A minibinder against a Francisella winged helix-turn-helix protein

The target is a winged helix-turn-helix domain-containing protein from Francisella.

Target sequence: MNDHKVILDNQEIHLSKKEISILSYLVRHSGKLVMQNAILHEVWGDCYGDEVQYLRVYIGQLRKKFSACKKQPLIVTENAIGHRFIPAD

Starting binder: SKKIERIIRKVKRNLKKVASEIEFDEDMDDEEVEAAYDLFRKLLGLDDDEDIEDALIDLFIPLESAATKNGEVSEKDLEKAYKAFEKKLKKLQ

The predicted pose of the binder on its target:
């Protein structure tokens, strides 16, 4: 079962379904700022209400899981604008 | 599974107290929101678990919204959120 497993820099990390969706989208645009609304529409489709708050929590969970990696990738946040994935060295 | 039933019971038992103990502020920055979620999970007595994480965040966010928009988390808010959480977790079995 591979639904919750992602390999980063030869390390296996376990992600929720939403974390996988968010991360996959950011990685496809690696190094570039991805607008908040673009992430929301990609992962949640039509957005009603609190999806921005969901994204804030999920970004935090991704960072927490990355901190367990030896060469941790980064997510850089441009507050209220978007997020950028920076691959590990 | 017995793990899922244990999680459901922990949430049922603790949700009201935990929701009242966390100070939700509409002015929280990203790090504060992340910390509030982690505290919410820990106070419920739950470990990190990828299988339930999406459901747990779905439990947290509506309560955070109620607290910031209405100034309080009502019994109705808690019951609605708990029932949705229970339903989602039972589907994981």
């Amino acid at each position: 079962m591979n639904d919750h497993k992602v390999i980063l820099d030869n390390q296996e990390i376990h992600l929720s379904k939403k974390e996988i969706s968010i991360l996959s989208y950011l990685v496809r645009h690696s190094g570039k700022l991805v607008m908040q609304n673009a992430i929301l529409h990609e992962v949640w489709g039509d957005c009603y209400g609190d999806e921005v708050q969901y994204l804030r929590v999920y970004i935090g969970q991704l960072r927490k899981k990355f901190s367990a990696c030896k060469k941790q990738p980064l997510i850089v946040t441009e507050n209220a604008i978007g997020h950028r994935f920076i691959p590990a060295d | 599974s017995k793990k899922i039933e244990r999680i459901i019971r922990k949430v049922k038992r603790n949700l009201k107290k935990v929701a009242s103990e966390i100070e939700f502020d509409e002015d929280m920055d990203d790090e504060e929101v992340e910390a509030a979620y982690d505290l919410f999970r820990k106070l419920l007595g739950l470990d990190d678990d990828e299988d339930i994480e999406d459901a747990l965040i779905d439990l947290f966010i509506p309560l955070e919204s109620a607290a910031t928009k209405n100034g309080e988390v009502s019994e109705k808010d808690l019951e609605k959120a708990y029932k949705a959480f229970e339903k989602k977790l039972k589907k994981l079995q």

Nothing here is measured; all structures and effects on binding are computed predictions.

The first variant is V33Q/E53N/D54Q. Binder V33 rests against target R56, binder E53 pairs with target K65, and binder D54 hydrogen-bonds to the target's S16, Y58 and K17/K18 backbone. The combination is predicted to impair binding severely, and no reliable pose emerges. A short carboxylate suits backbone amides, so losing D54 may matter, though the mutations cannot be separated.

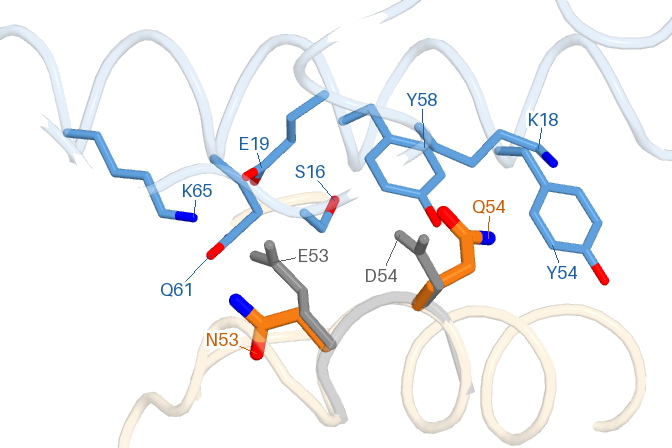
D54Q/E53N overlaid on the earlier pose, with old side chains gray, new ones orange and target residues, including S16, K18 and K65, blue. The close-ups each come from a single predicted structure, whose polar contacts are dashed; the text follows the consensus of the predictions, so the two can differ.

V33L/E50D enlarges the valine beside target R56 and shortens a loop glutamate lying against target H14 and L15. It is predicted to improve binding and becomes the current lead. The leucine now also reaches target V57, while the aspartate trades its packing for a salt bridge to target K65. Either could explain the gain.

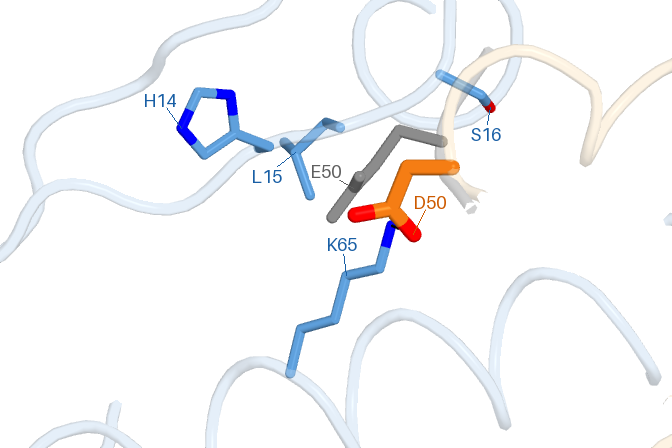
E50D beside target H14, L15 and K65.

D30L/Y37F/D38E alters binder helix 2, whose D30 pairs with target R56, Y37 covers target V57 and Q61, and D38 engages target Q61 and K64. The calculation disfavors it. The phenylalanine and glutamate keep those partners, while the leucine touches target R56 and I59. Its packing probably fails to repay the lost salt bridge.

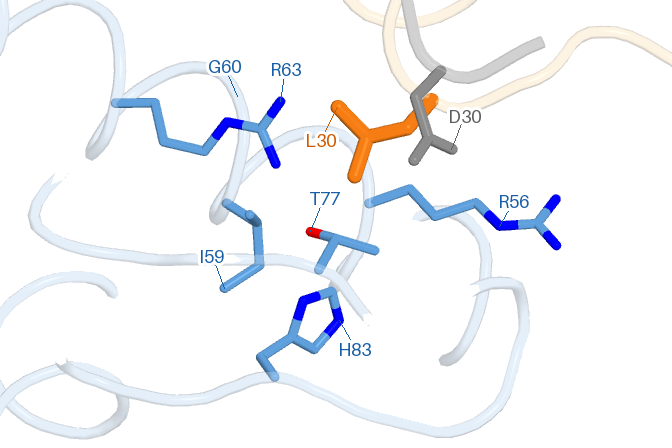
D30L with target R56 and I59.

In E53K/D58L/K69L, the glutamate sits between target E19 and K65, the aspartate touches target Y54, and the original lysine pairs with target D50. This variant is predicted to diminish binding. Binder K53 bridges to target E19 but faces target K65, apparently exchanging one repulsion for another. Binder L58 still touches the tyrosine, while L69 gives up a salt bridge.

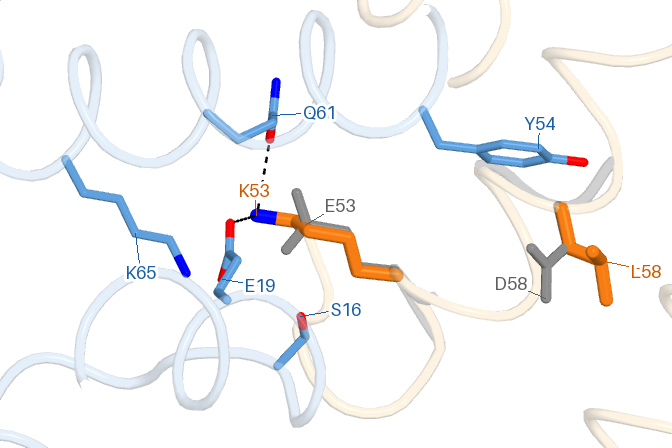
E53K/D58L among target E19, Y54 and K65.

E53D/D58E/I61R changes the lengths of those same two acids and replaces binder I61, which lies across target D50, Q53 and Y54. It is strongly disfavored by the calculation, with no dependable placement. Arginine may be too long and polar for the isoleucine's seat, but there are no contacts to check.

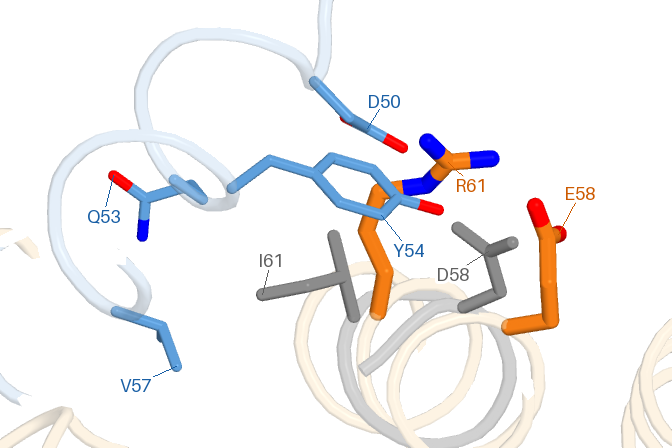
I61R/D58E superimposed on the earlier pose near target D50, Q53 and Y54.

Next comes I57T/I61E/E64R, along binder helix 3. Its I57 nestles among target Y54, V57 and Y58, its I61 sits a turn along, and its E64 hydrogen-bonds to target Q53. The mutations are predicted to diminish binding greatly, leaving the pose uncertain. Making both isoleucines polar plausibly deprives the target's hydrophobic patch of its cover.

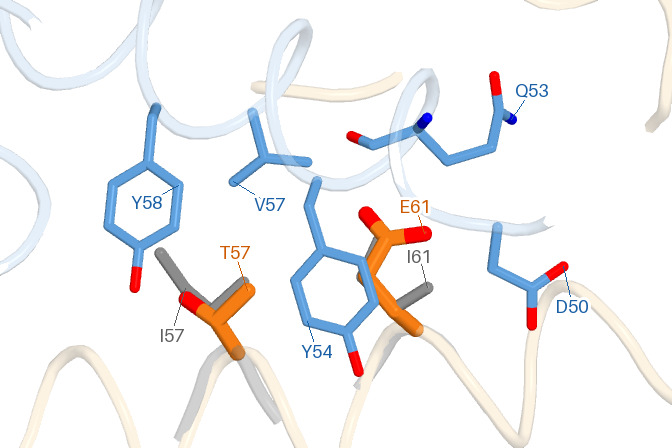
I57T/I61E laid over the earlier pose beside target Y54, V57 and Y58.

Y37H/P62D replaces the tyrosine over target V57 and Q61 and a proline that grazes target Y54. The pair is predicted to impair binding. The histidine keeps both neighbors and hydrogen-bonds to target Q61, while binder D38 loses its own bond there; the new aspartate stays peripheral. A smaller, more polar ring may shield target V57 less well.

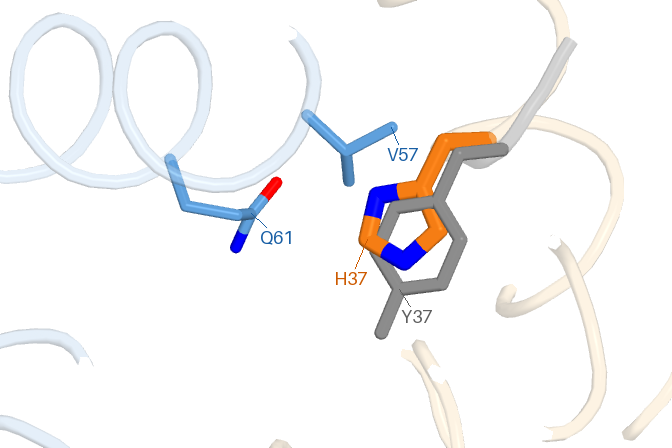
Y37H against target V57 and Q61.

F60I/E64I changes a phenylalanine that only brushes target V57 and the glutamate bonded to target Q53. The calculation disfavors it heavily and yields no trustworthy pose. Isoleucine cannot make that hydrogen bond, and two added β-branched residues might also strain the helix.

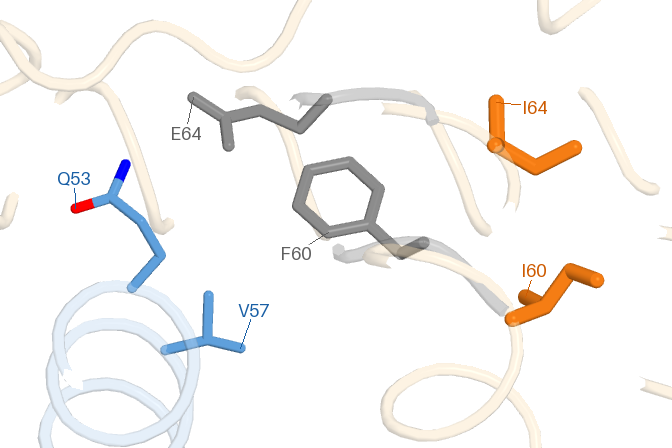
E64I/F60I placed on the earlier pose near target Q53 and V57.

In K2P/D29S/D50P, binder K2 has no lasting target contact, binder D29 bonds through its backbone to target R56, and binder D50 pairs with target K65. The variant is predicted to boost binding and becomes the current lead. Serine preserves the backbone bond, and binder P50 settles against target H14 and L15, while binder P2 remains unengaged. Proline may stiffen the loop, although no single mutation can take the credit.

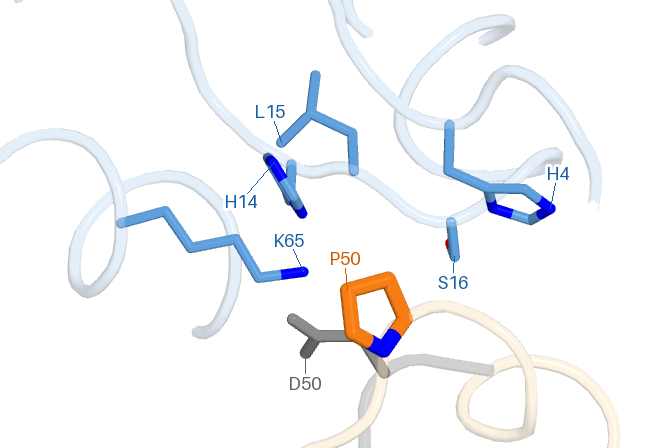
D50P beside target H14, L15 and K65.

E34A/I57V/I61L trims the glutamate against target G60 and reshapes the two isoleucines around target Y54. It is predicted to impair binding sharply. All three retain their partners and the leucine adds target V57, but binder E64 loses its bond to target Q53. These modest contact changes do not explain so large a drop.

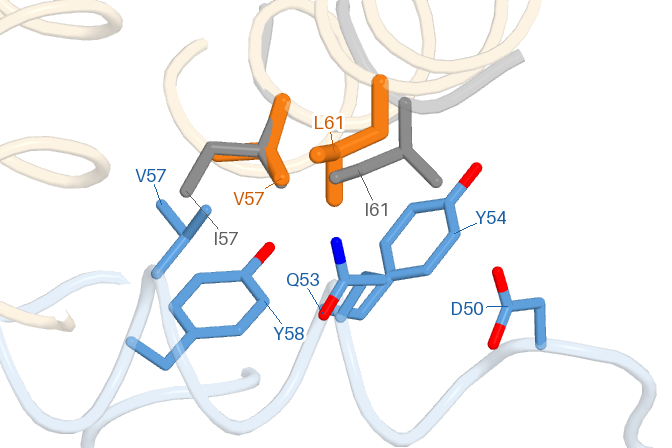
I61L/I57V with target Q53, Y54, V57 and Y58.

S29F/D38A/S65A replaces the serine whose backbone meets target R56, the aspartate holding target Q61 and K64, and a serine skimming target D50. The calculation strongly disfavors it. The binder shifts, those contacts vanish, and binder D48 also parts from target K64. The binder's new A38 only grazes target Y54, suggesting that the lost polar contacts help set the orientation.

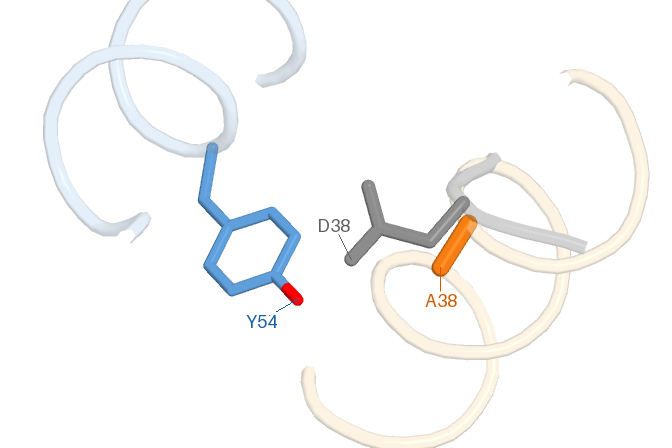
D38A near target Y54, with the old binder overlaid on the new pose.

L33Q/P50V/F60Y alters the leucine on target R56 and V57, the proline on target H14 and L15, and the phenylalanine near target V57. Together they are predicted to diminish binding steeply. Glutamine hydrogen-bonds to target R56 but leaves V57, valine keeps only target H14, and tyrosine finds no steady partner. Contacts also disappear elsewhere, so poorer nonpolar packing may loosen the whole interface.

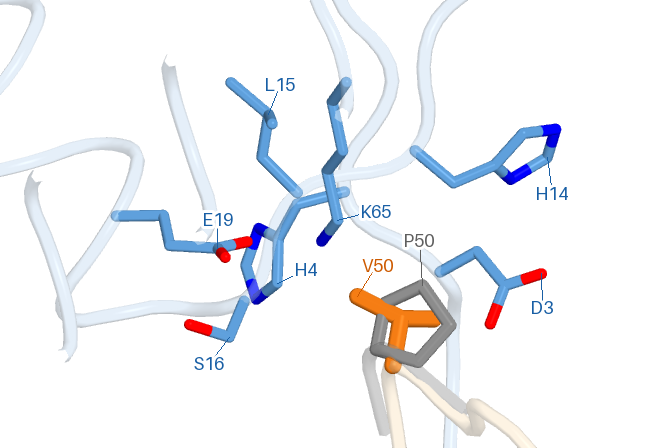
P50V with target H14 and L15.

D30G/E53Q removes the acids paired with target R56 and K65. The variant is disfavored by the calculation. Glutamine hydrogen-bonds to target S16, E19, Q61 and K65, whereas glycine hardly reaches target R56. The new bonds apparently do not offset two lost salt bridges and a potentially floppier helix.

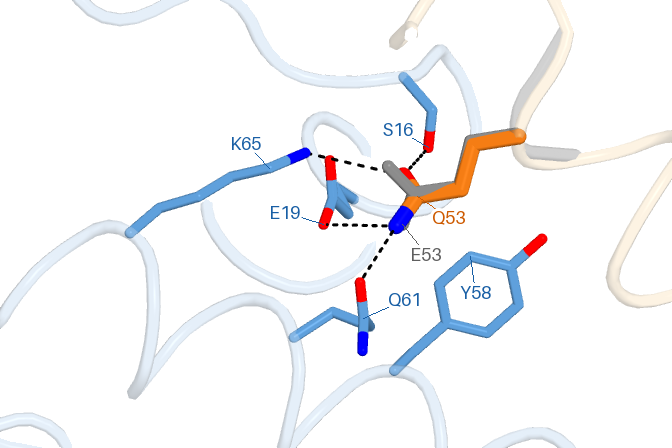
E53Q among target S16, E19, Q61 and K65.

D38Y/D58K/E64L replaces three acids: one engaging target Q61 and K64, one just reaching target Y54, and one bonded to target Q53. It is predicted to impair binding drastically, and its placement is unreliable. Losing so much negative charge probably suits this lysine-rich surface poorly.

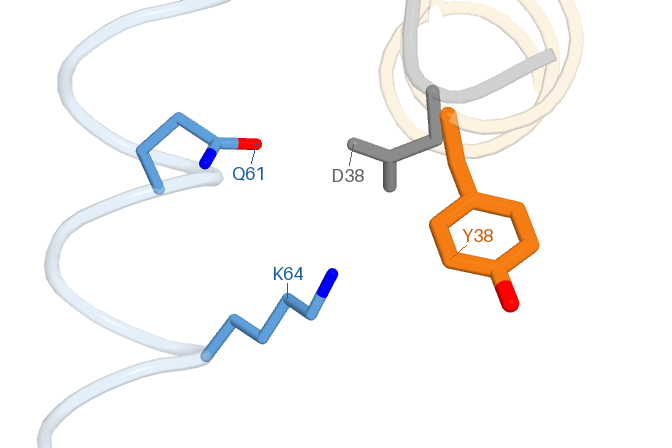
D38Y near target Q61 and K64.

In Y37V/D51N/I61M, the tyrosine covers target V57 and Q61, the aspartate touches target M1, and the isoleucine meets target Q53 and Y54. These changes are predicted to diminish binding. Asparagine bonds to target H4 and methionine adds target V57, but valine loses target Q61. Binder D38, D48 and E64 each drop a polar contact, which may outweigh the gains.

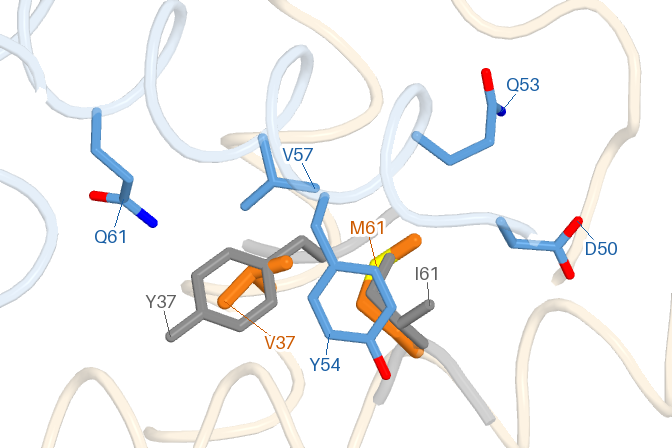
I61M/Y37V with target Q53, Y54, V57 and Q61.

I57V/P62Q/E64R changes the isoleucine on the hydrophobic patch, the proline at the edge of target Y54, and the glutamate bonded to target Q53. It is predicted to leave binding about unchanged, so the current lead stays. Valine keeps the isoleucine's partners, glutamine makes no lasting contact, and arginine leans on target Q53 near the like-charged target R56. I57V and E64R are tolerated here, hinting that their companion mutations drive the earlier losses, though compensation is possible.

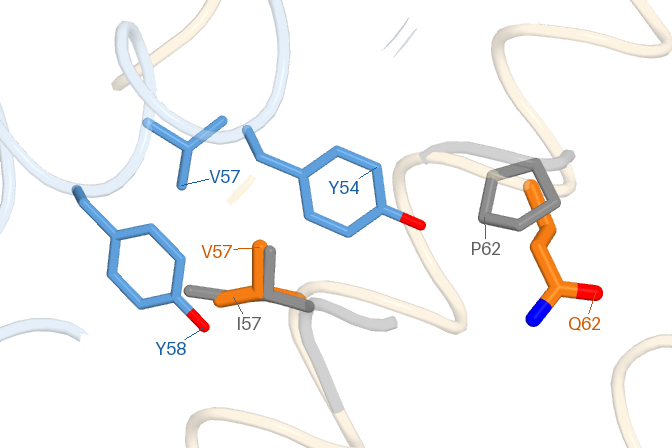
I57V/P62Q beside target Y54, V57 and Y58.

The best design carries K2P/D29S/V33L/E50P relative to the start. The calculation strongly favors it over that design, and its interface is confidently modelled.

Final binder: SPKIERIIRKVKRNLKKVASEIEFDEDMSDEELEAAYDLFRKLLGLDDDPDIEDALIDLFIPLESAATKNGEVSEKDLEKAYKAFEKKLKKLQ

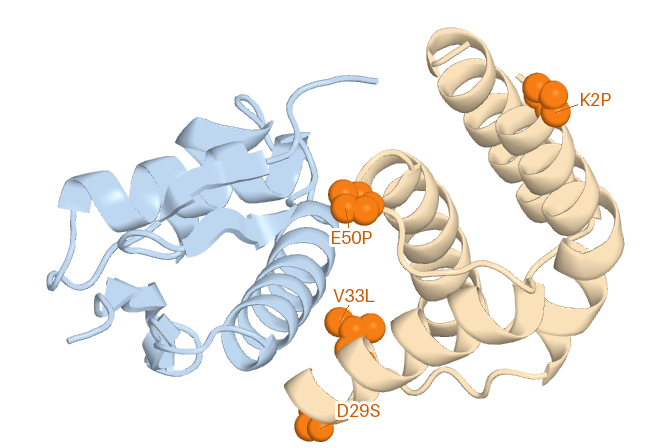
The final complex, with the target pale blue, the binder pale orange and the side chains of K2P/D29S/V33L/E50P as orange spheres.

The predictions favor a hydrophobic center ringed by acids, though every variant combines mutations, so individual preferences are inferred. Binder L33, Y37, I57 and I61 cover the patch around target Y54, V57 and Y58, which appears to want aliphatic side chains alongside a large aromatic ring. At the rim, the favored designs keep binder D30 against target R56, binder D38 and D48 against target K64, binder E53 against target K65, and binder D54 at the target's K17/K18 backbone.

In the binder's loops, proline at 50 suits target H14 and L15, and a small polar residue at 29 preserves the backbone bond to target R56. Binder position 64 appears to accept a long polar side chain of either charge. The predictions argue against making the center polar, stripping acids from the rim, or giving up packing and salt bridges merely to add hydrogen bonds.